A leucine on a β-strand of the target, a FlgD Ig-like domain-containing protein from Streptomyces, stands out as a hydrophobic side chain in a largely polar site. Variants of a nanobody directed at this site were compared one at a time with the running best, which at first was the starting design. All structures and binding effects described here were predicted, and none was measured.

Target sequence: MALDTRNDYEPDEKPSFRMRATNTSSTHCKADFGPKAAVLTIQNDSAEVVWSSKDCPRPGQDLVLNVPAKSAISHTVEWDRTRSEPKCATPPAGRVPAGTYLVELRFPGEPVKPQSFVLKKG

Starting nanobody: EVQLVESGGGLVQPGGSLRLSCVGSGRLDSSFSVGWYRQAPGQEPEFLARILSDGRIKYADSVKGRFTISRDLAKSTVYLQMDYLKPEDTAVYYCNAISFLIAINAWGQGTQVTVSS

The two are predicted to dock like this:
């Protein structure tokens, strides 16, 4: 499992995070890209979590896909630059400020290398 | 890769002091933001203190005035001095190191602190 994103984003762009599941085995396997199974978390430069896919997932967002033998699939999540709070609590209003952020993917049984990205000033 | 090892935990009486250490197996240079968290059984993890890569230091209100974070760059070590310990400080203490430059977020395995008479 791997995580990709661009190095920087202009103020009018939504950051996008591509999760790639690679099956190197000779048998097919399943990958769960649902927001609670493949958890994305974004931290600011003070190490504060500003958003997580698990905080307020939409109902019916489970996404279990087959990954054929010796192949890969991907799924991309866009972020609108707004904060989230656990259990769908109301977050602070407005978009997060420009600056450097770290995005991480937590996936069961596999460490995934984090990625950093910059939200440019307007 | 950076691996972190915490040490210095143990059993201490209320009002006592402990000094925790977090040693990095790789170089924990000034580009790393390093902090301490704790987790008691059945509780959410709690932020305690952090030294940011720009040198700013942050403390949680619950530990201001009792805990002091410091750093020895030459030894790749970050310390948490804990004074006036209370039974509610009993928890596993974790070290965390983040580098935005090379996209690292590393955690240690934790060290147990128990405050009891």

Residues are numbered sequentially along each chain, not by an antibody scheme, which makes that leucine Leu102. Around it lie the target's strand residues Gln43, Thr100, Tyr101, Glu104, Gln115 and Ser116, and a loop spanning Asn44 to Glu48. In the starting model, the binder's CDR2 met this loop, while its CDR3 reached across both loop and strands.

The first variant was Leu52Arg/Phe100Arg. In CDR2, Leu52 had grazed target Asp45 and Ser46. In CDR3, Phe100 had lain against target Asn44, Asp45, Thr100, Tyr101 and Leu102, with a backbone hydrogen bond to Ser116. The modelled interaction became much weaker, and the binder could not be placed reliably. Burying a charge near the target's leucine may have been costly, although either arginine could have been responsible.

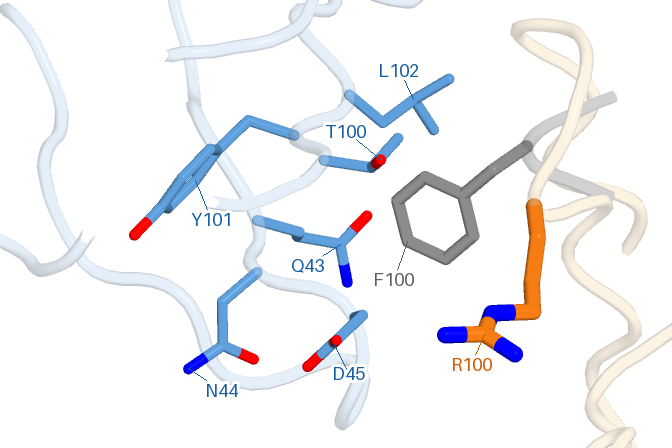
Phe100Arg is overlaid on the earlier pose, with the old side chain in gray, the new one in orange and target residues, including Asp45, Tyr101 and Leu102, in blue. Here and below, any dashes link polar atoms that lie close in one sampled model; the text follows the consensus of the predictions, so the two can differ.

Arg50Val/Ala103Gly altered a CDR2 arginine that rested on target Ala47 and a CDR3 alanine that rested on target Gln115. By the model, this variant was far less likely to bind. No dependable pose emerged, but shortening both side chains plausibly removed support at two separate parts of the site.

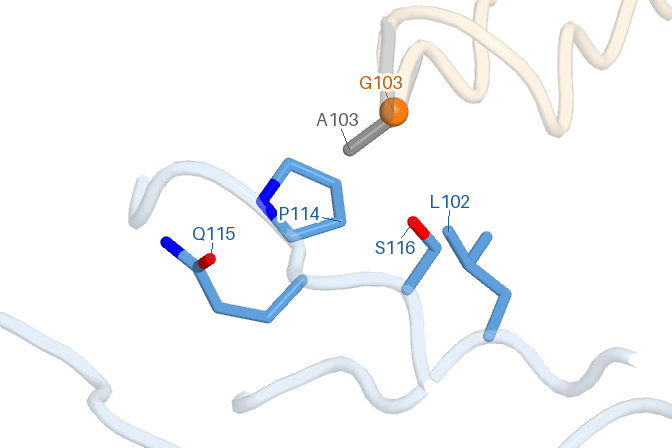
Ala103Gly is superimposed on the earlier pose beside target Pro114, Gln115 and Ser116.

Asn105Gly replaced a CDR3 residue that hydrogen-bonded to target Gln43 and Glu104 and also packed against the latter. The substitution was computed to be highly unfavorable, and the binding geometry became uncertain. Glycine has no amide to offer these polar partners and makes the backbone more flexible, and either effect could account for the loss.

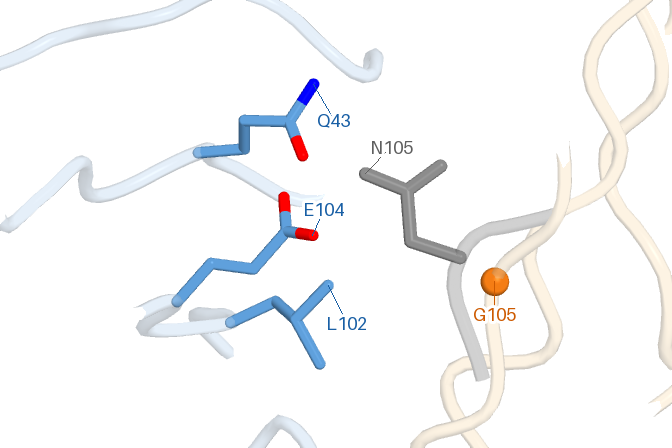
Asn105Gly is laid onto the earlier pose near target Gln43, Leu102 and Glu104.

Ala103Lys put a long, charged side chain where the binder's alanine had touched target Gln115. It was expected to reduce affinity. The lysine packed against target Lys113 and Gln115 and hydrogen-bonded to the glutamine, while binder Phe100 lost its contact with target Asn44. That loss, or the closeness of two positive charges, may have outweighed the new bond.

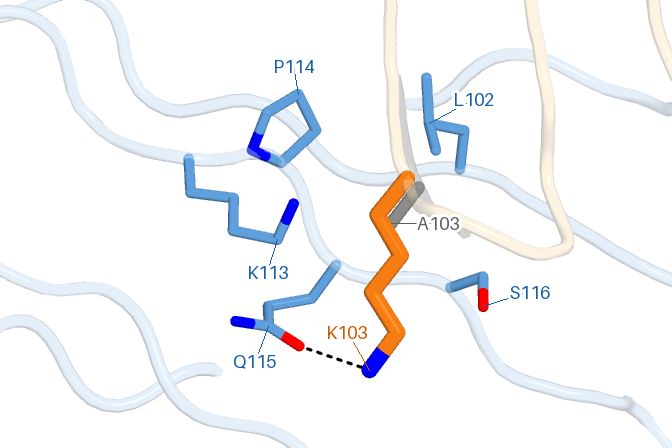
Ala103Lys is shown with target Lys113, Pro114 and Gln115.

In Arg50Gln/Phe100Tyr, the arginine on target Ala47 became a neutral amide, and the ring lying between the target's loop and Leu102 gained a hydroxyl. The variant was far inferior by the score. With no trustworthy pose, this result alone could not show which substitution was at fault.

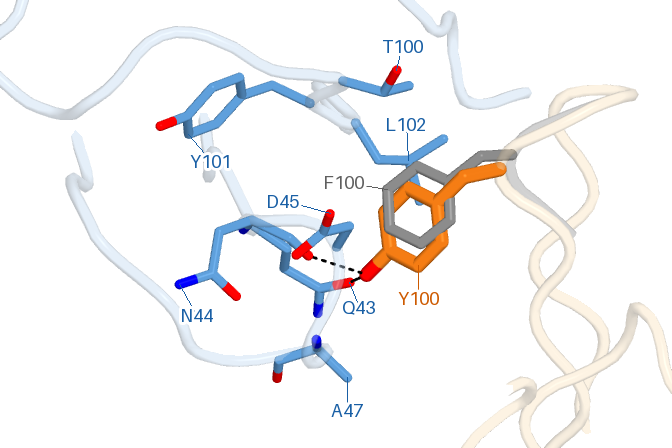
Phe100Tyr appears among target Gln43, Asn44, Asp45, Ala47 and Leu102.

Phe100Trp/Asn105Asp enlarged that same ring and made an acid of the asparagine bonded to target Gln43 and Glu104. The modelled interaction weakened, and its geometry was left unresolved. An aspartate side chain cannot donate hydrogen bonds and might be repelled by the target's glutamate, though the bulky indole may also have fitted poorly.

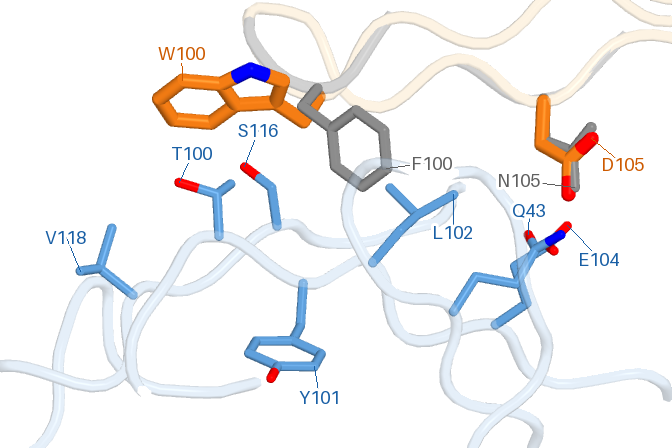
Phe100Trp/Asn105Asp is overlaid on the earlier pose with target Gln43, Leu102, Glu104 and Ser116.

Arg50Ser/Phe100Gly shortened the side chain on target Ala47 and removed the ring that covered target Thr100, Tyr101 and Leu102. A large reduction in affinity was expected. The model found no convincing placement, perhaps because so much packing surface was taken away with nothing to replace it.

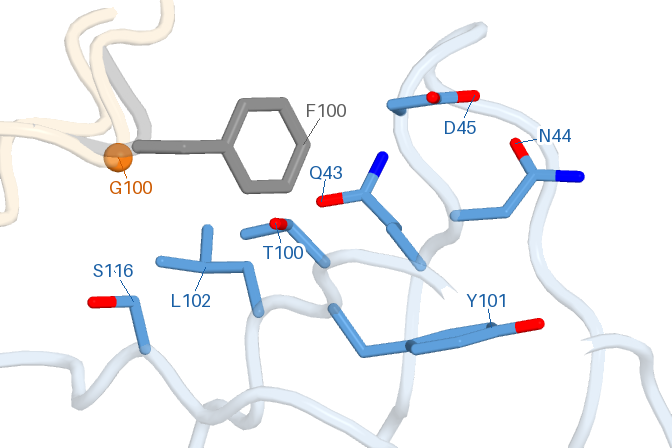
Phe100Gly is set on the earlier pose beside target Asp45, Thr100, Tyr101 and Leu102.

Phe100Tyr/Ala103Tyr placed tyrosines at the binder positions facing target Leu102 and Gln115, respectively. The pair was computed to be strongly unfavorable and gave no reliable contacts. One possibility was that a phenol ring could not fit where a methyl group had sat.

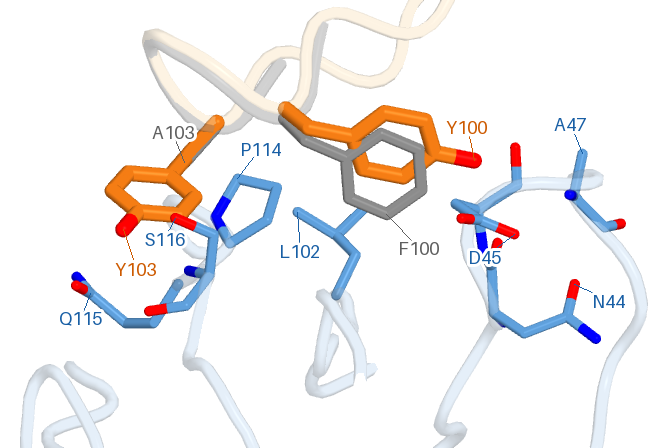
Phe100Tyr/Ala103Tyr is superimposed on the earlier pose near target Asp45, Leu102, Pro114 and Gln115.

Ile102Lys/Asn105Arg introduced two positive charges into CDR3. Binder Ile102 had no persistent partner, whereas Asn105 bonded to target Gln43 and Glu104. Binding became much less likely by the model, which settled on no clear pose. Although arginine could in principle pair with the glutamate, it may have been too long to reproduce the asparagine's bonds, and the lysine's contribution was unknown.

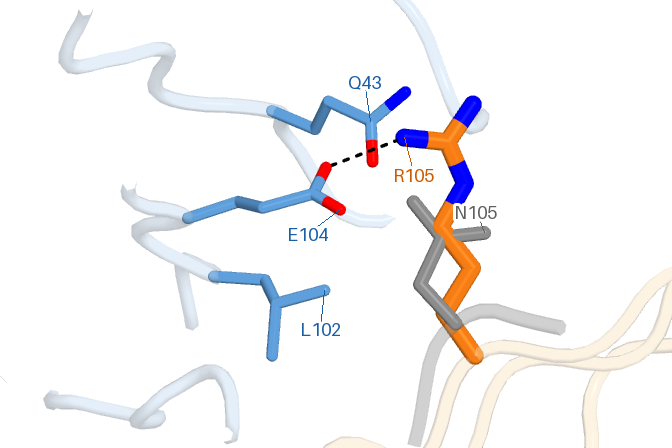
Asn105Arg is shown with target Gln43, Leu102 and Glu104.

Phe100Tyr was then made alone, on the ring that contacted target Asn44, Asp45, Thr100, Tyr101 and Leu102. The modelled interaction grew stronger, and this variant became the running best. The tyrosine kept that packing and the backbone bond to target Ser116, and added hydrogen bonds to target Gln43 and the backbone of Asn44 and Ala47, although binder Asn105 lost its own bond to Gln43. The hydroxyl probably helped by satisfying polar groups at the edge of the ring. In hindsight, Arg50Gln and Ala103Tyr were the damaging members of the earlier pairs containing this tyrosine.

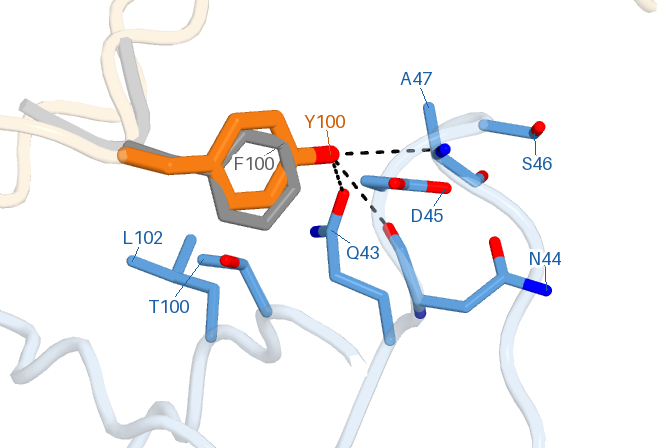
Phe100Tyr is drawn with target Gln43, Asn44, Ala47 and Leu102.

On this new background, Arg50Lys/Leu52Phe changed the CDR2 residues lying against target Ala47 and Ser46, respectively. By the score the variant was markedly inferior, and it could not be positioned with confidence. Retaining the positive charge was not enough, which suggested that the shape of the arginine mattered, that the phenylalanine crowded the target's loop, or both.

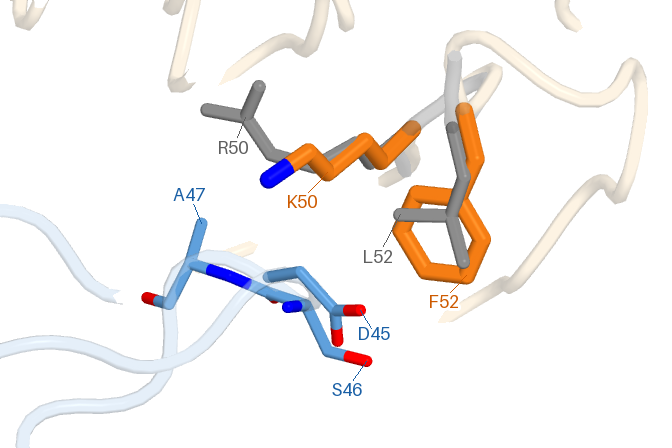
Arg50Lys/Leu52Phe is laid onto the earlier pose beside target Asp45, Ser46 and Ala47.

Ile98Phe/Tyr100Ala moved the aromatic ring within CDR3. Ile98 had only brushed target Gln43, Ala47 and Leu102, while Tyr100 carried the packing and hydrogen bonds just described. The pair was expected to enhance affinity and was carried forward. Phe98 packed against target Gln43, Asp45, Ala47 and Leu102, and Ala100 retained contact with target Asp45, Thr100 and Tyr101, as well as the backbone bond to Ser116. The tyrosine's side-chain bonds disappeared, as did a backbone bond from binder Ile102 to target Lys113, but binder Asn105 regained its bond to target Gln43. The new ring apparently took over much of the old one's role, perhaps in space freed by the alanine, though neither substitution was tested alone.

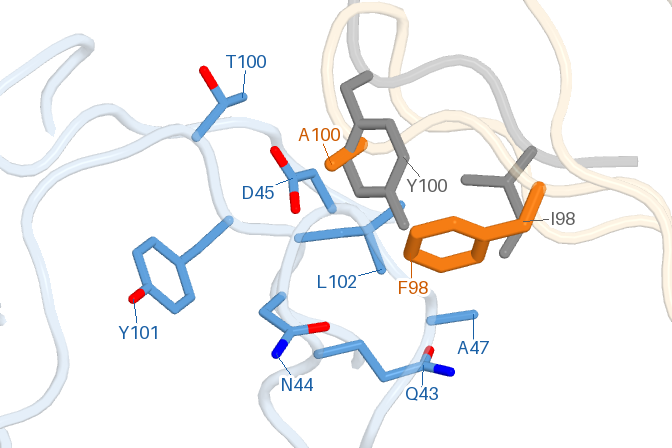
Ile98Phe/Tyr100Ala is shown among target Gln43, Asp45, Ala47, Thr100 and Leu102.

Arg50Lys/Ala100Leu exchanged the arginine on target Ala47 and enlarged the alanine beside target Asp45, Thr100 and Tyr101. This combination was computed to be very unfavorable. Lys50 hydrogen-bonded to the backbone of target Ser46 instead of resting on Ala47. Leu100 additionally reached target Leu102, while binder Phe98 lost touch with target Asp45. The new leucine may have competed with the ring for space, but the loss of the arginine was an equally plausible cause.

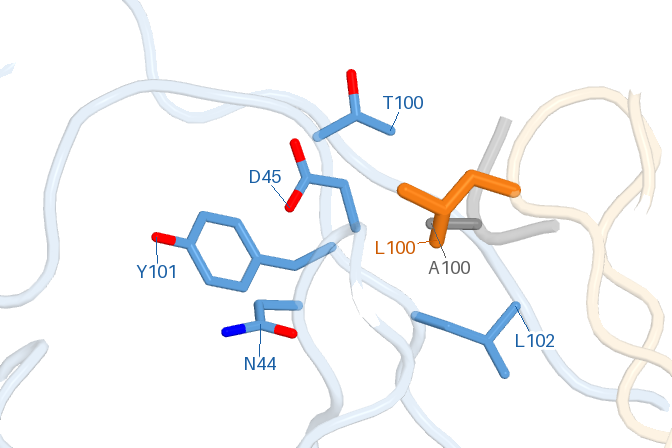
Ala100Leu appears with target Asp45, Thr100, Tyr101 and Leu102.

Ser99Pro changed the residue between binder Phe98 and Ala100, which had only a glancing contact with target Leu102. The modelled interaction weakened sharply, leaving no credible pose. So slight a contact hardly explained the result. Proline restricts the backbone and lacks an amide hydrogen, so it may have distorted the segment that presented both neighbors.

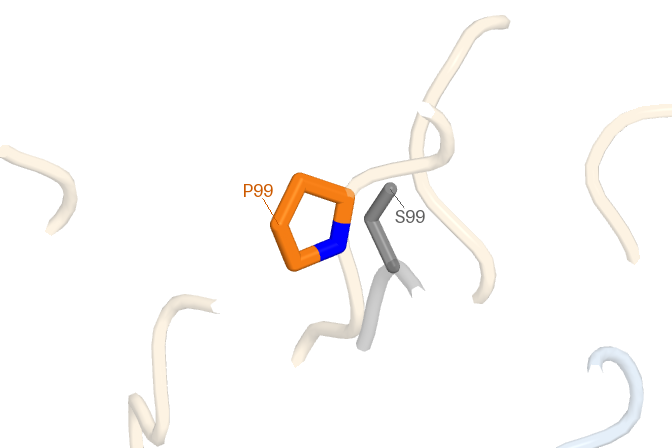
Ser99Pro is overlaid on the earlier pose, with no target residue near enough to be drawn.

Phe98Trp expanded the ring seated against target Gln43, Asp45, Ala47 and Leu102. The model judged this variant much less likely to bind and gave it no firm placement. Since phenylalanine had been accommodated, the likeliest reading was that the indole exceeded the available space.

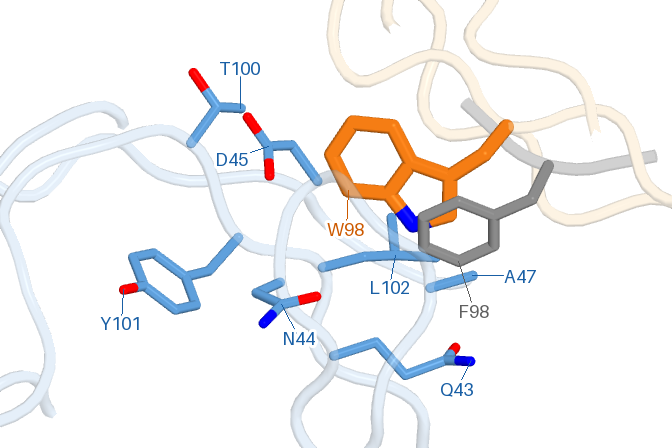
Phe98Trp is drawn with target Gln43, Asp45, Ala47 and Leu102.

Leu101His replaced a CDR3 residue whose contact was a backbone hydrogen bond to target Ser116. Expected affinity was essentially unchanged, and the substitution was not kept. The histidine leaned on target Thr100, but its backbone bond was absent, so gain and loss may have cancelled.

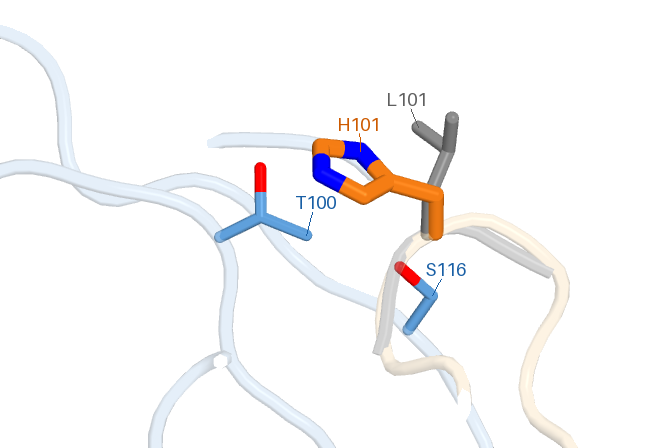
Leu101His is shown beside target Thr100 and Ser116.

Ser33Val/Leu101Lys altered a CDR1 serine with no lasting target contact, together with the same leucine bonded through its backbone to target Ser116. The variant was superior by the score and became the running best. Val33 packed against target Ser46, and Lys101 preserved the backbone bond. The valine may have extended the hold on the target's loop, and the lysine may have suited an exposed position, but their contributions could not be separated.

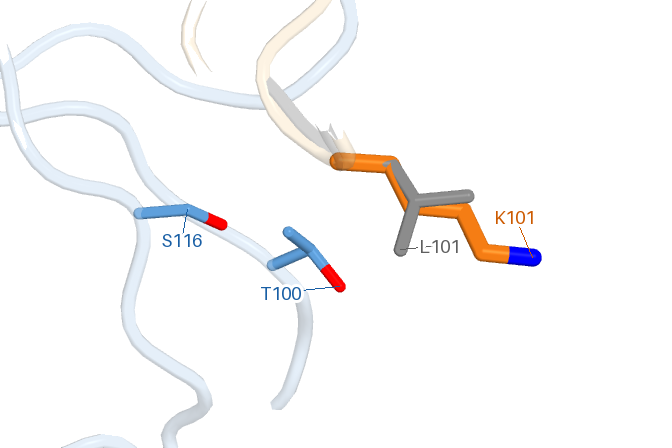
Leu101Lys is shown beside target Thr100 and Ser116.

Ile104Met exchanged a CDR3 side chain that only skimmed target Leu102. The modelled interaction stayed about as strong, and the isoleucine was retained. Methionine made the same marginal contact, suggesting that the choice between these hydrophobic residues mattered little here.

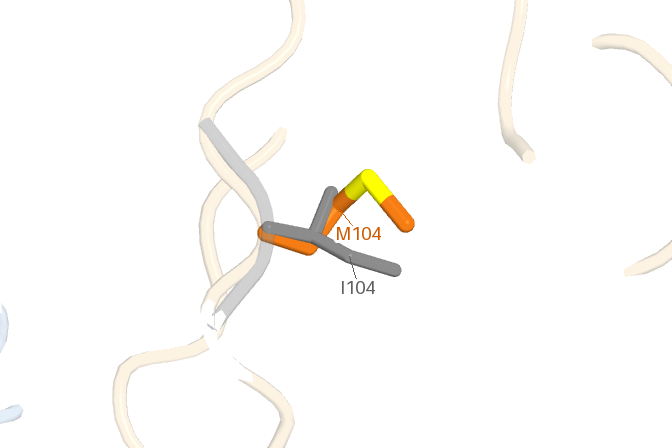
Ile104Met is shown with no target residue close enough to be drawn.

The best design overall therefore carried Ser33Val/Ile98Phe/Phe100Ala/Leu101Lys, with position 100 having passed through tyrosine on the way. It was far superior to the starting design by the score, and its interface was predicted with confidence.

Final nanobody: EVQLVESGGGLVQPGGSLRLSCVGSGRLDSSFVVGWYRQAPGQEPEFLARILSDGRIKYADSVKGRFTISRDLAKSTVYLQMDYLKPEDTAVYYCNAFSAKIAINAWGQGTQVTVSS

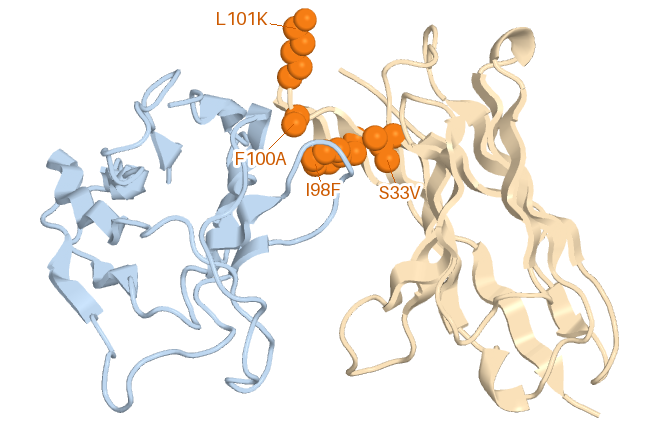
The whole final complex is shown with the target in pale blue, the binder in pale orange and the side chains that differ from the start as orange spheres.

For this target, the predictions favored one medium-sized aromatic ring in CDR3, lying between target Leu102 and the loop around Asp45. Tyrosine at binder position 100 served, but phenylalanine at 98 with alanine at 100 served better. Polar contacts framed the ring: the backbone of binder residues 100 and 101 bonded to target Ser116, and the short amide of Asn105 met target Gln43 and Glu104. Alanine was preferred at binder position 103, against target Gln115.

On the target's loop, the favored arrangement had aliphatic binder residues at 33 and 52 against Ser46, and arginine at 50, which in the final model both packed against target Ala47 and bonded to its backbone. Every variant lacking that arginine was computed to be far less favorable, although each carried a second substitution. Framework Glu44 of the binder also formed a salt bridge with target Lys54, whose importance was untested. Binder positions 101 and 104 tolerated the changes tried. The predictions argued against tryptophan at 98, proline at 99 and long or bulky residues at 103, and against giving up the binder's Arg50 or Asn105.